The target was the bacterial protein C.SfoIP.

Target sequence: MSEEPILKAFGKKMYSLRIELKLSQEQVAERAQLDRTYVSSVERGQRNVSLLNICKLAAALEVTPESLLANLGEYYE

Starting minibinder sequence: SMTKEEVLKAAKDYLAELKELEAKAEEPFKSIIEVEIEVVEAQIEVLESPKVDDTLVEAVESDFPGAIEDFEAEMEQAAKELAQ

The two are predicted to dock like this:
Amino acid sequence: MSEEPILKAFGKKMYSLRIELKLSQEQVAERAQLDRTYVSSVERGQRNVSLLNICKLAAALEVTPESLLANLGEYYE
Amino acid sequence: SMTKEEVLKAAKDYLAELKELEAKAEEPFKSIIEVEIEVVEAQIEVLESPKVDDTLVEAVESDFPGAIEDFEAEMEQAAKELAQ
Repeated sequence: MSEEPILKAFGKKMYSLRIELKLSQEQVAERAQLDRTYVSSVERGQRNVSLLNICKLAAALEVTPESLLANLGEYYE
Repeated sequence: SMTKEEVLKAAKDYLAELKELEAKAEEPFKSIIEVEIEVVEAQIEVLESPKVDDTLVEAVESDFPGAIEDFEAEMEQAAKELAQ
């Protein structure tokens, strides 16, 4: 888990965007048509995310896939 | 539904339990517990933010597992996924 910094960074960015929208993990999961436990696992850096699921999460978070993946270095550490 | 103060107290109590669990844990569980601690610390930060409102409190409450036993079950599943 700590050996996969990109997954942790993605999870932190997803969390930040979700909190800006004032959404729960369950609400994001419903929008993305994913399980709430999947969303929780991604935010915790515990799961590598498929391209398809990146697109679903981007839509749920009201951003483009490009924006979701951009500047992940801002979320390291 | 809980008030901000009730959610905040529950989160701080849970954080204390997580720290006790982390102190006794070995890998891979110790790393998983550290991430959960960071998540709960972030939740507390949101609840203590001057920008907090009832909608954010409800979101944090919805995300919160509520008990250490529920986390222990999730921790075992996370360890399996990381081993893949």

Every structure and outcome described here was computed, and no binding was measured.

## Candidate 1: A59T

A59T replaced an alanine in binder helix 3 that rested against target Ser24. The mutation was predicted to diminish binding sharply, and the starting design was retained. The candidate could not be placed reliably on the target, so its contacts were unknown. The larger, branched threonine may have fitted poorly in the starting arrangement.

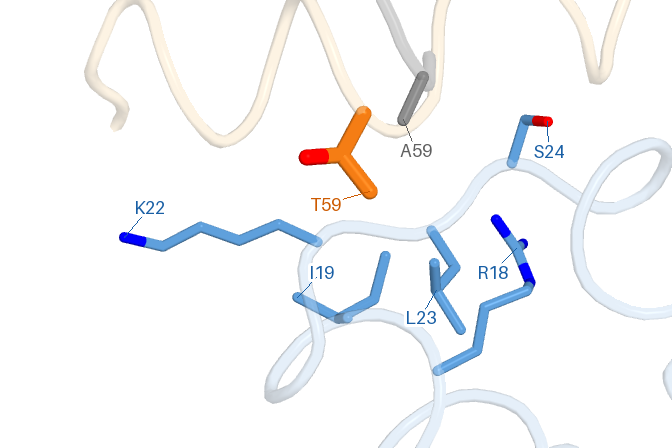
A59T near target Arg18, Ile19, Lys22, Leu23 and Ser24, with the old side chain in gray, the new one in orange and target residues in blue. Each close-up shows one of several predicted models, with close polar atoms joined by dashes; some don't hold up in repeat predictions, and the text doesn't count them.

## Candidate 2: E58K+A59T

E58K+A59T combined the same threonine, at the position facing target Ser24, with a charge reversal at binder Glu58, which had no consistent target contact. The pair ranked far worse than the starting design and gave no dependable binding geometry. Since A59T alone had done likewise, the lysine was not needed to explain the loss.

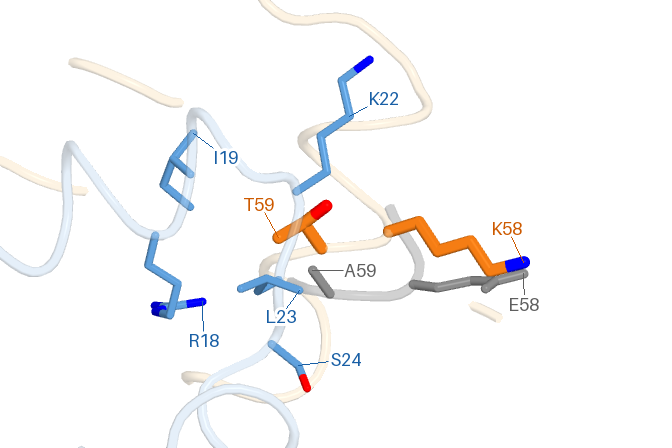
E58K+A59T with target Arg18, Ile19, Lys22, Leu23 and Ser24.

## Candidate 3: E45K

E45K reversed the charge of a glutamate in binder helix 2 that had no regular partner on the target. Computed binding went down steeply, and the binder's placement became uncertain. Direct contacts did not explain this, although added positive charge may have been unfavorable near a target surface rich in lysine and arginine.

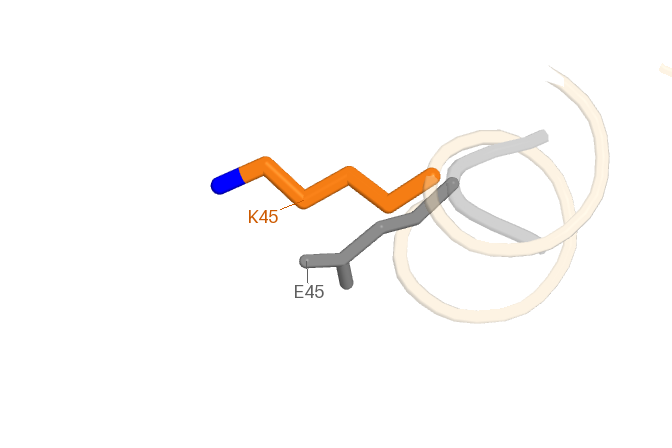
E45K laid onto the earlier design's pose, with no target residue close enough to be drawn.

## Candidate 4: K51E+A59T

K51E+A59T changed Lys51, a binder loop residue without a stable target contact, together with the alanine beside target Ser24. This candidate came out ahead in the prediction and became the best design so far, so both mutations were carried forward.

The binder shifted on the target. Its Thr59 hydrogen-bonded to the backbone of target Lys22 and lay against Lys22 and Leu23, while binder Glu51 stayed unengaged. The backbones of binder Ala42 and Ala67 gained hydrogen bonds to target Tyr15 and Arg44, respectively, and binder Val46 met target Ile19. In exchange, binder Asp63 and Ala78 stopped packing against target Gln25 and Gln46, and binder Glu81 lost its salt bridge to target Arg47.

Comparison with A59T alone showed that K51E made the difference when threonine was present, but K51E was not tried by itself. The more negative binder may have favored a position on this basic surface in which threonine could use both its hydroxyl and its methyl group.

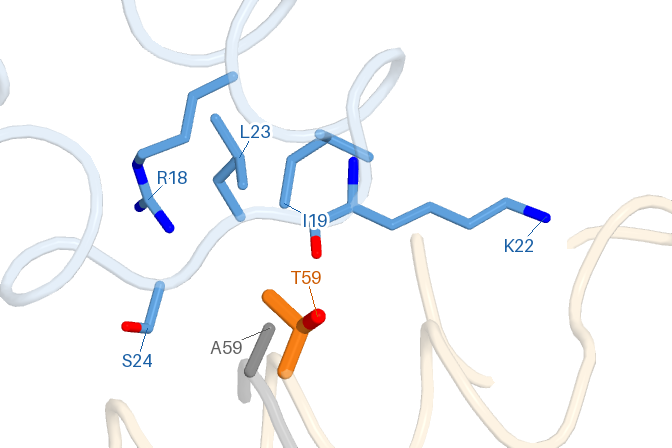
The A59T mutation of K51E+A59T, with target Arg18, Ile19, Lys22, Leu23 and Ser24.

## Candidate 5: I32K

I32K put a charged residue in place of an isoleucine in binder helix 2 that touched target Met1. It ranked about level with the best design so far and was not adopted. Binder Lys32 made no lasting target contact, suggesting that this hydrophobic contact with the target's N-terminus contributed little.

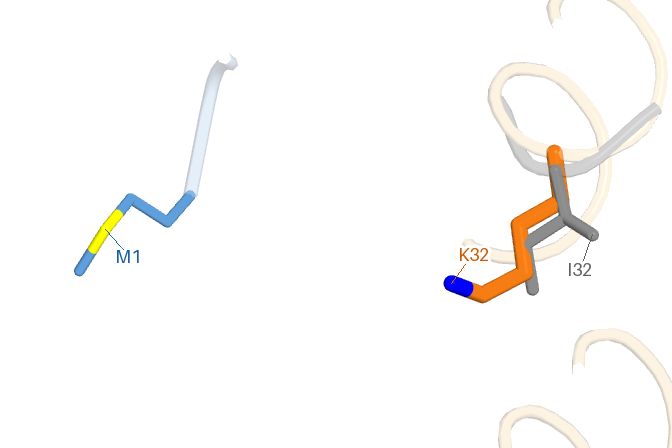
I32K beside target Met1.

## Candidate 6: F71W+E74D

F71W+E74D altered binder helix 3, where Phe71 grazed target Arg44 and Glu74 hydrogen-bonded to target Gln46. The pair was expected to hurt binding severely. Trp71 only brushed target Arg44 and Gln46, Asp74 lost the hydrogen bond, and the backbone bond from binder Ala42 to target Tyr15 disappeared. Aspartate was probably too short to reach its partner, and tryptophan added bulk with little new packing, but their effects could not be separated.

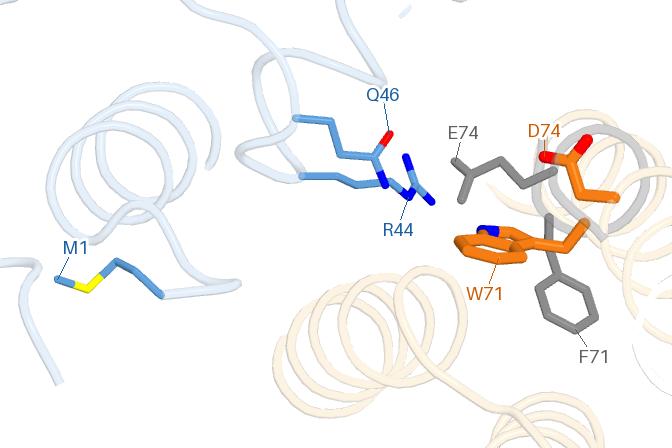
F71W+E74D with target Met1, Arg44 and Gln46.

## Candidate 7: L56G+G66I

L56G+G66I removed a leucine side chain in binder helix 3 that lay against target Ile19 and Lys22, and enlarged a glycine in marginal contact with target Arg36. The candidate fell far behind in the prediction, with no well-defined complex. Gly56 could have cost both hydrophobic packing and helix stability, while Ile66 could have crowded the interface. Either might have been responsible.

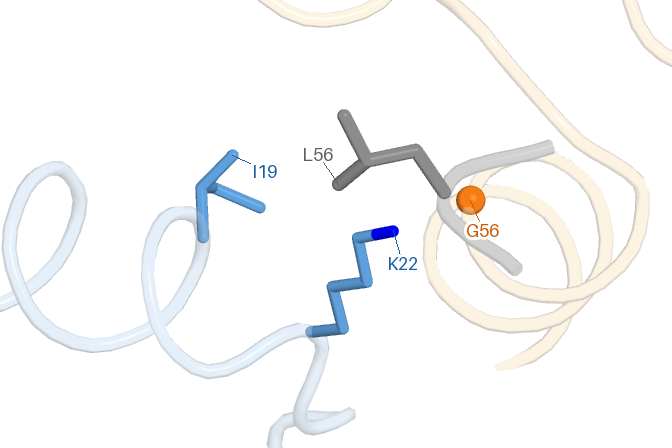
The L56G mutation with target Ile19 and Lys22.

## Candidate 8: D63N+E74Y

D63N+E74Y replaced two acidic residues in binder helix 3. Asp63 had formed a salt bridge with target Arg18, touched Ser24 and hydrogen-bonded to the backbone of Gln25, while binder Glu74 had bonded to target Gln46. Computed binding dropped greatly, and no reliable orientation emerged. Neutral asparagine could not have preserved the salt bridge, a plausible cause, although the bulky tyrosine may also have contributed.

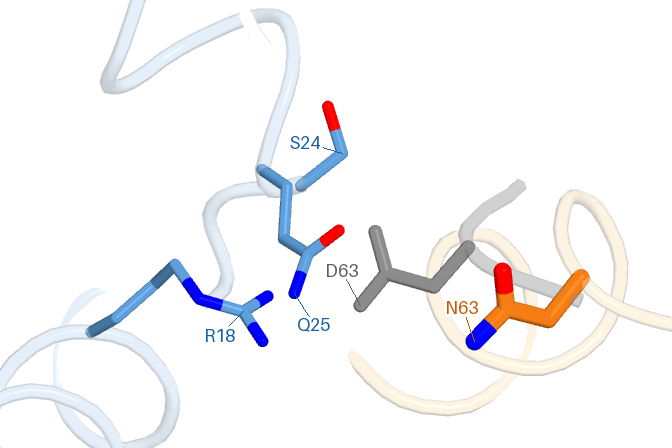
D63N laid onto the earlier design's pose, with target Arg18, Ser24 and Gln25.

## Candidate 9: D63E

D63E kept the charge but added one methylene to the binder residue that engaged target Arg18, Ser24 and Gln25. It ranked far worse than the best design so far.

Glu63 still paired with target Arg18 and touched Gln25, but no longer bonded to the Gln25 backbone. The binder moved, its Thr59 lost hold of target Lys22, and its Ala42 lost the hydrogen bond to target Tyr15. Charge alone therefore seemed insufficient. The short aspartate probably satisfied the arginine and the backbone together without displacing neighboring contacts.

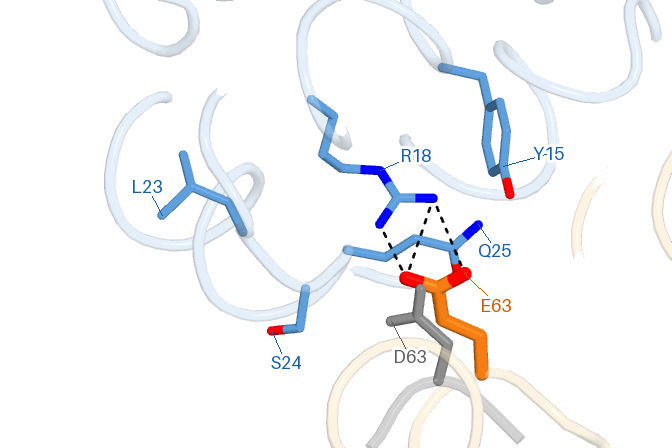
D63E with target Tyr15, Arg18, Leu23, Ser24 and Gln25.

## Candidate 10: V39S+E74P

V39S+E74P changed a valine in binder helix 2 that leaned on target Arg44, along with the helix 3 glutamate bonded to target Gln46. The pair was predicted to diminish binding heavily, and the complex was too uncertain for contacts to be assigned. Serine offered less nonpolar surface, and proline, which lacks a backbone amide hydrogen, may have disrupted helix 3. Neither mutation was tested alone.

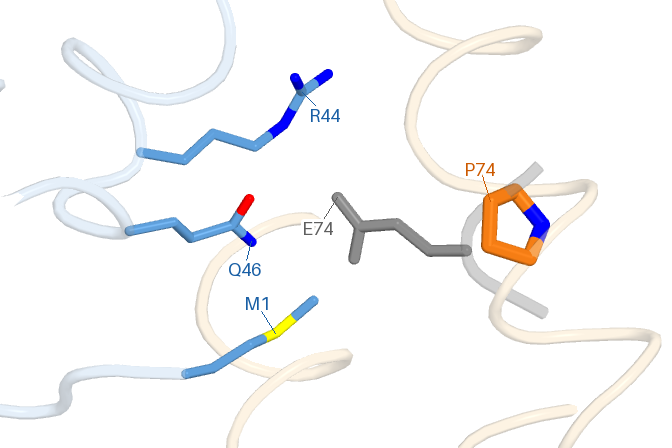
The E74P mutation with target Met1, Arg44 and Gln46.

## Candidate 11: V39D

V39D introduced a negative charge where binder Val39 had packed against target Arg44. Computed binding went down by a wide margin.

In a shifted complex, Asp39 formed salt bridges with target Lys8 and Lys12. Binder Val35 moved from target Arg44 to Lys8, and binder Glu36 gained a salt bridge to Lys8 and packing against Arg44. Binder Glu38 lost its own bridge to target Lys8, and binder Ala42 its bond to target Tyr15. The new charge pairs apparently did not compensate for the valine's nonpolar packing and the arrangement it supported.

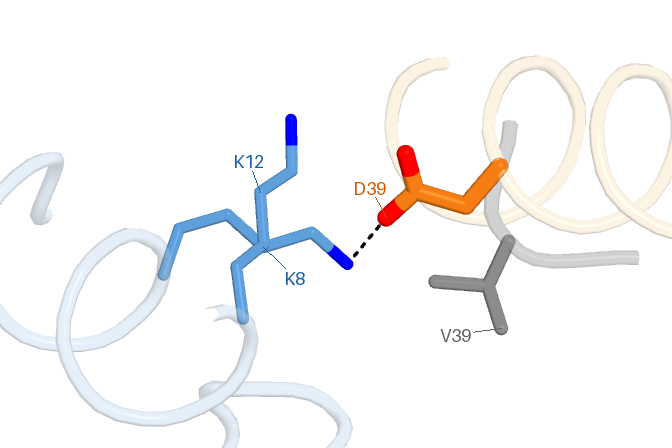
V39D with target Lys8 and Lys12, the old binder laid onto the new pose.

## Candidate 12: I32V

I32V trimmed one carbon from the binder isoleucine next to target Met1. Predicted binding was essentially unchanged, and isoleucine was kept. Val32 preserved the contact that Lys32 had lost, yet both candidates fared alike, supporting the inference that this position mattered little.

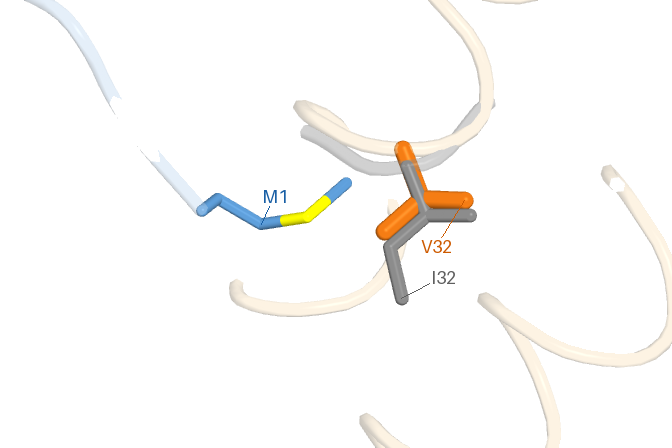
I32V beside target Met1.

## Candidate 13: V7L

V7L enlarged a valine in binder helix 1 that had no persistent contact with the target. The mutation was predicted to boost binding, and it joined K51E+A59T in the best design so far. Leu7 did not engage the target either, so its contacts offered no explanation. Leucine favors helices more than valine does and may have stabilized the binder's own fold.

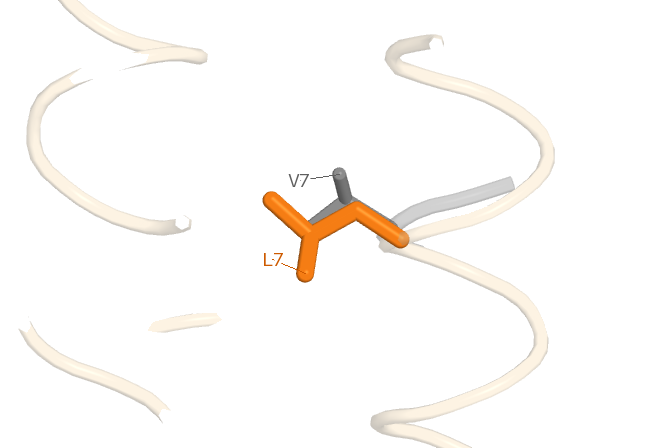
V7L, with no target residue close enough to be drawn.

## Candidate 14: E74Q

E74Q removed the charge from the binder glutamate that hydrogen-bonded to target Gln46, while preserving its length. The candidate ranked about the same as the best design so far and was not carried forward. Gln74 maintained the bond, and binder Ile32 picked up a contact with target Met1. Reach and hydrogen bonding thus appeared more important than charge at position 74, consistent with the bond's earlier loss when aspartate was present.

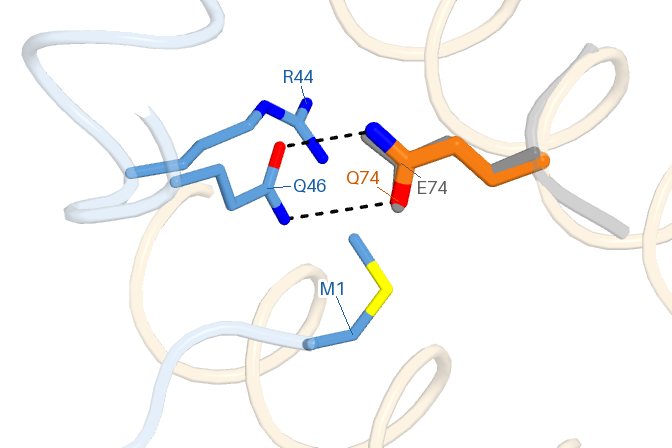
E74Q with target Met1, Arg44 and Gln46.

## Candidate 15: E58K

E58K, now the only new mutation, reversed the charge of a glutamate in binder helix 3 that lacked a regular target partner. Computed binding hardly moved, and the mutation was set aside. Lys58 also found no partner. The contrast with E45K suggested that the cost of added positive charge depended on its location or on the surrounding sequence.

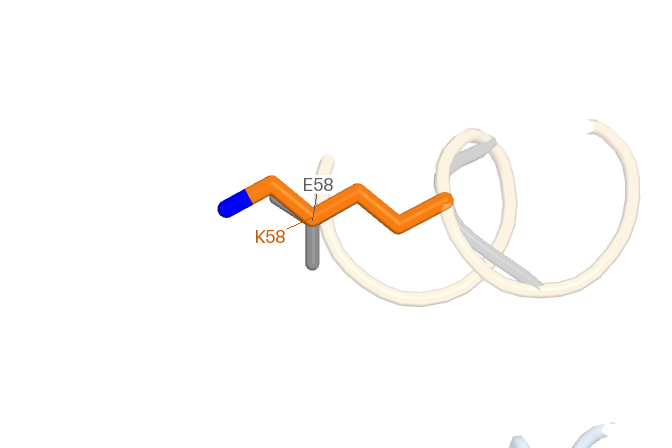
E58K, with no target residue near enough to be shown.

## Candidate 16: V35E

V35E placed an acidic residue in binder helix 2 where valine had rested on target Arg44. It came out roughly even in the prediction, and valine was retained.

Glu35 formed a salt bridge with target Lys8, hydrogen-bonded to Gln46 and touched Met1, which binder Ile32 also contacted. However, Glu35 sat near the like charge of target Glu3. Binder Glu38 also lost its bridge to target Lys8, binder Ala42 its bond to target Tyr15, and binder Val46 its contact with target Ile19. The gains and losses probably offset each other.

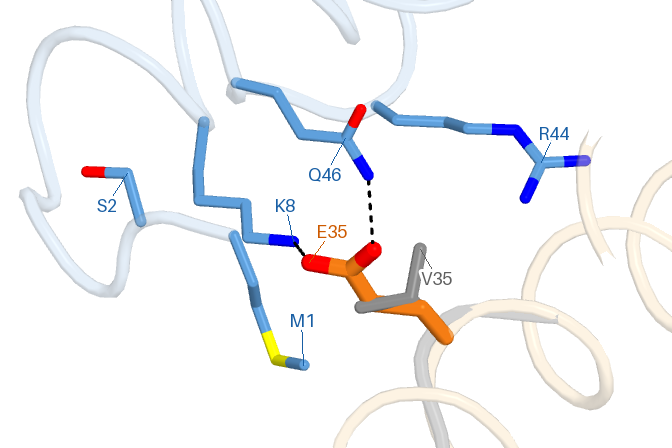
V35E with target Met1, Ser2, Lys8, Arg44 and Gln46.

## Candidate 17: V35A+V39A

V35A+V39A shortened both binder valines that lay against target Arg44. The pair was expected to hurt binding greatly, and the binder had no convincing position on the target. The alanines probably left too little nonpolar surface to support the long arginine side chain. Every candidate that replaced Val39 had ranked far worse, whereas Val35 had tolerated glutamate, but this pair did not isolate either position.

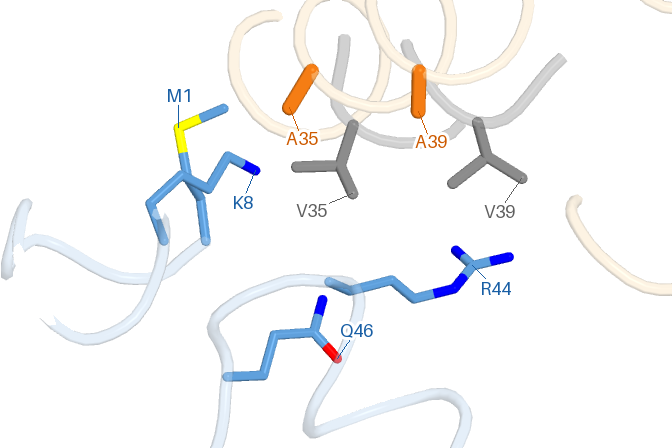
V35A+V39A laid onto the earlier design's pose, with target Met1, Lys8, Arg44 and Gln46.

## Candidate 18: E69D+D70T

E69D+D70T changed adjacent residues in binder helix 3. Glu69 had only skimmed target Arg36, whereas Asp70 had formed a salt bridge with it and a hydrogen bond to target Ser40. The candidate ranked worse and was not kept.

Asp69 had no stable contact. Thr70 retained the hydrogen bond and packed against target Ser40 and Arg44, but the salt bridge was gone. Elsewhere, the packing of binder Thr59 moved from target Lys22 to Ser24, and that of binder Asp63 from target Ser24 to Gln25. Binder Glu74 gained packing against target Gln46, while binder Val46 left target Ile19. Losing the charge pair was a likely cause of the decline, though the mutations were not tested separately.

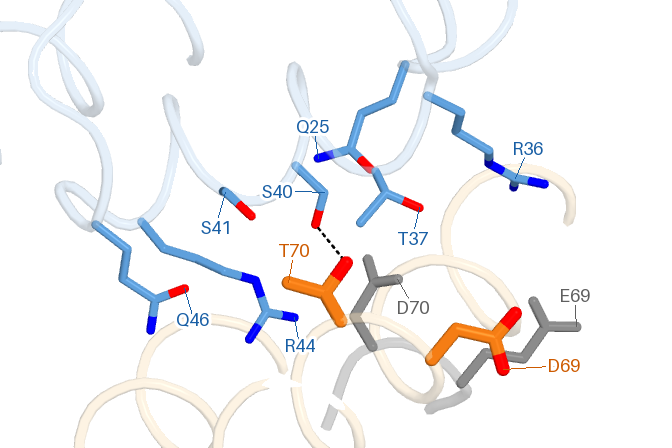
E69D+D70T with nearby target residues, including Arg36, Ser40 and Arg44.

## Final design and target preferences

The best design overall was candidate 13, which carried V7L+K51E+A59T. It ranked far better than the starting design, and its interface was predicted with confidence.

Final sequence: SMTKEELLKAAKDYLAELKELEAKAEEPFKSIIEVEIEVVEAQIEVLESPEVDDTLVETVESDFPGAIEDFEAEMEQAAKELAQ

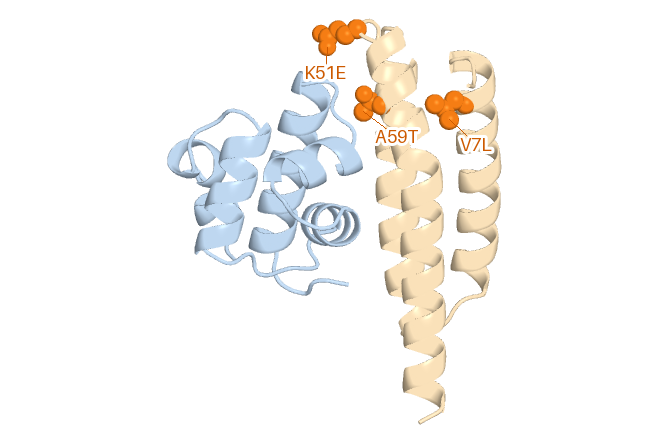
The final complex, with the target in pale blue, the binder in pale orange and the side chains of V7L+K51E+A59T as orange spheres.

The predictions favored a binder that met the target's basic residues with well-placed acids. Binder Glu36, Glu38, Asp53, Asp63 and Asp70 paired with target Arg44, Lys8, Lys22, Arg18 and Arg36, respectively. Position 63 favored the short aspartate, which also bonded to the target backbone, whereas position 74 accepted either glutamate or glutamine opposite target Gln46.

Nonpolar packing complemented these charges. Binder Val35 and Val39 lay against target Arg44, and binder Ala42, Val46 and Leu56 against target Tyr15, Ile19 and Lys22, respectively. Binder Thr59 bonded to the backbone of target Lys22 but was favored only in combination with K51E. Away from the interface, leucine was preferred to valine at binder position 7, while positions 32 and 58 tolerated the mutations tried.

The predictions argued against lengthening binder Asp63, putting aspartate in place of Val39 and introducing lysine at position 45. Less certainly, because the mutations came in pairs, they disfavored shrinking the nonpolar interface residues, neutralizing Asp63 or Asp70, shortening Glu74, and adding glycine or proline to helix 3.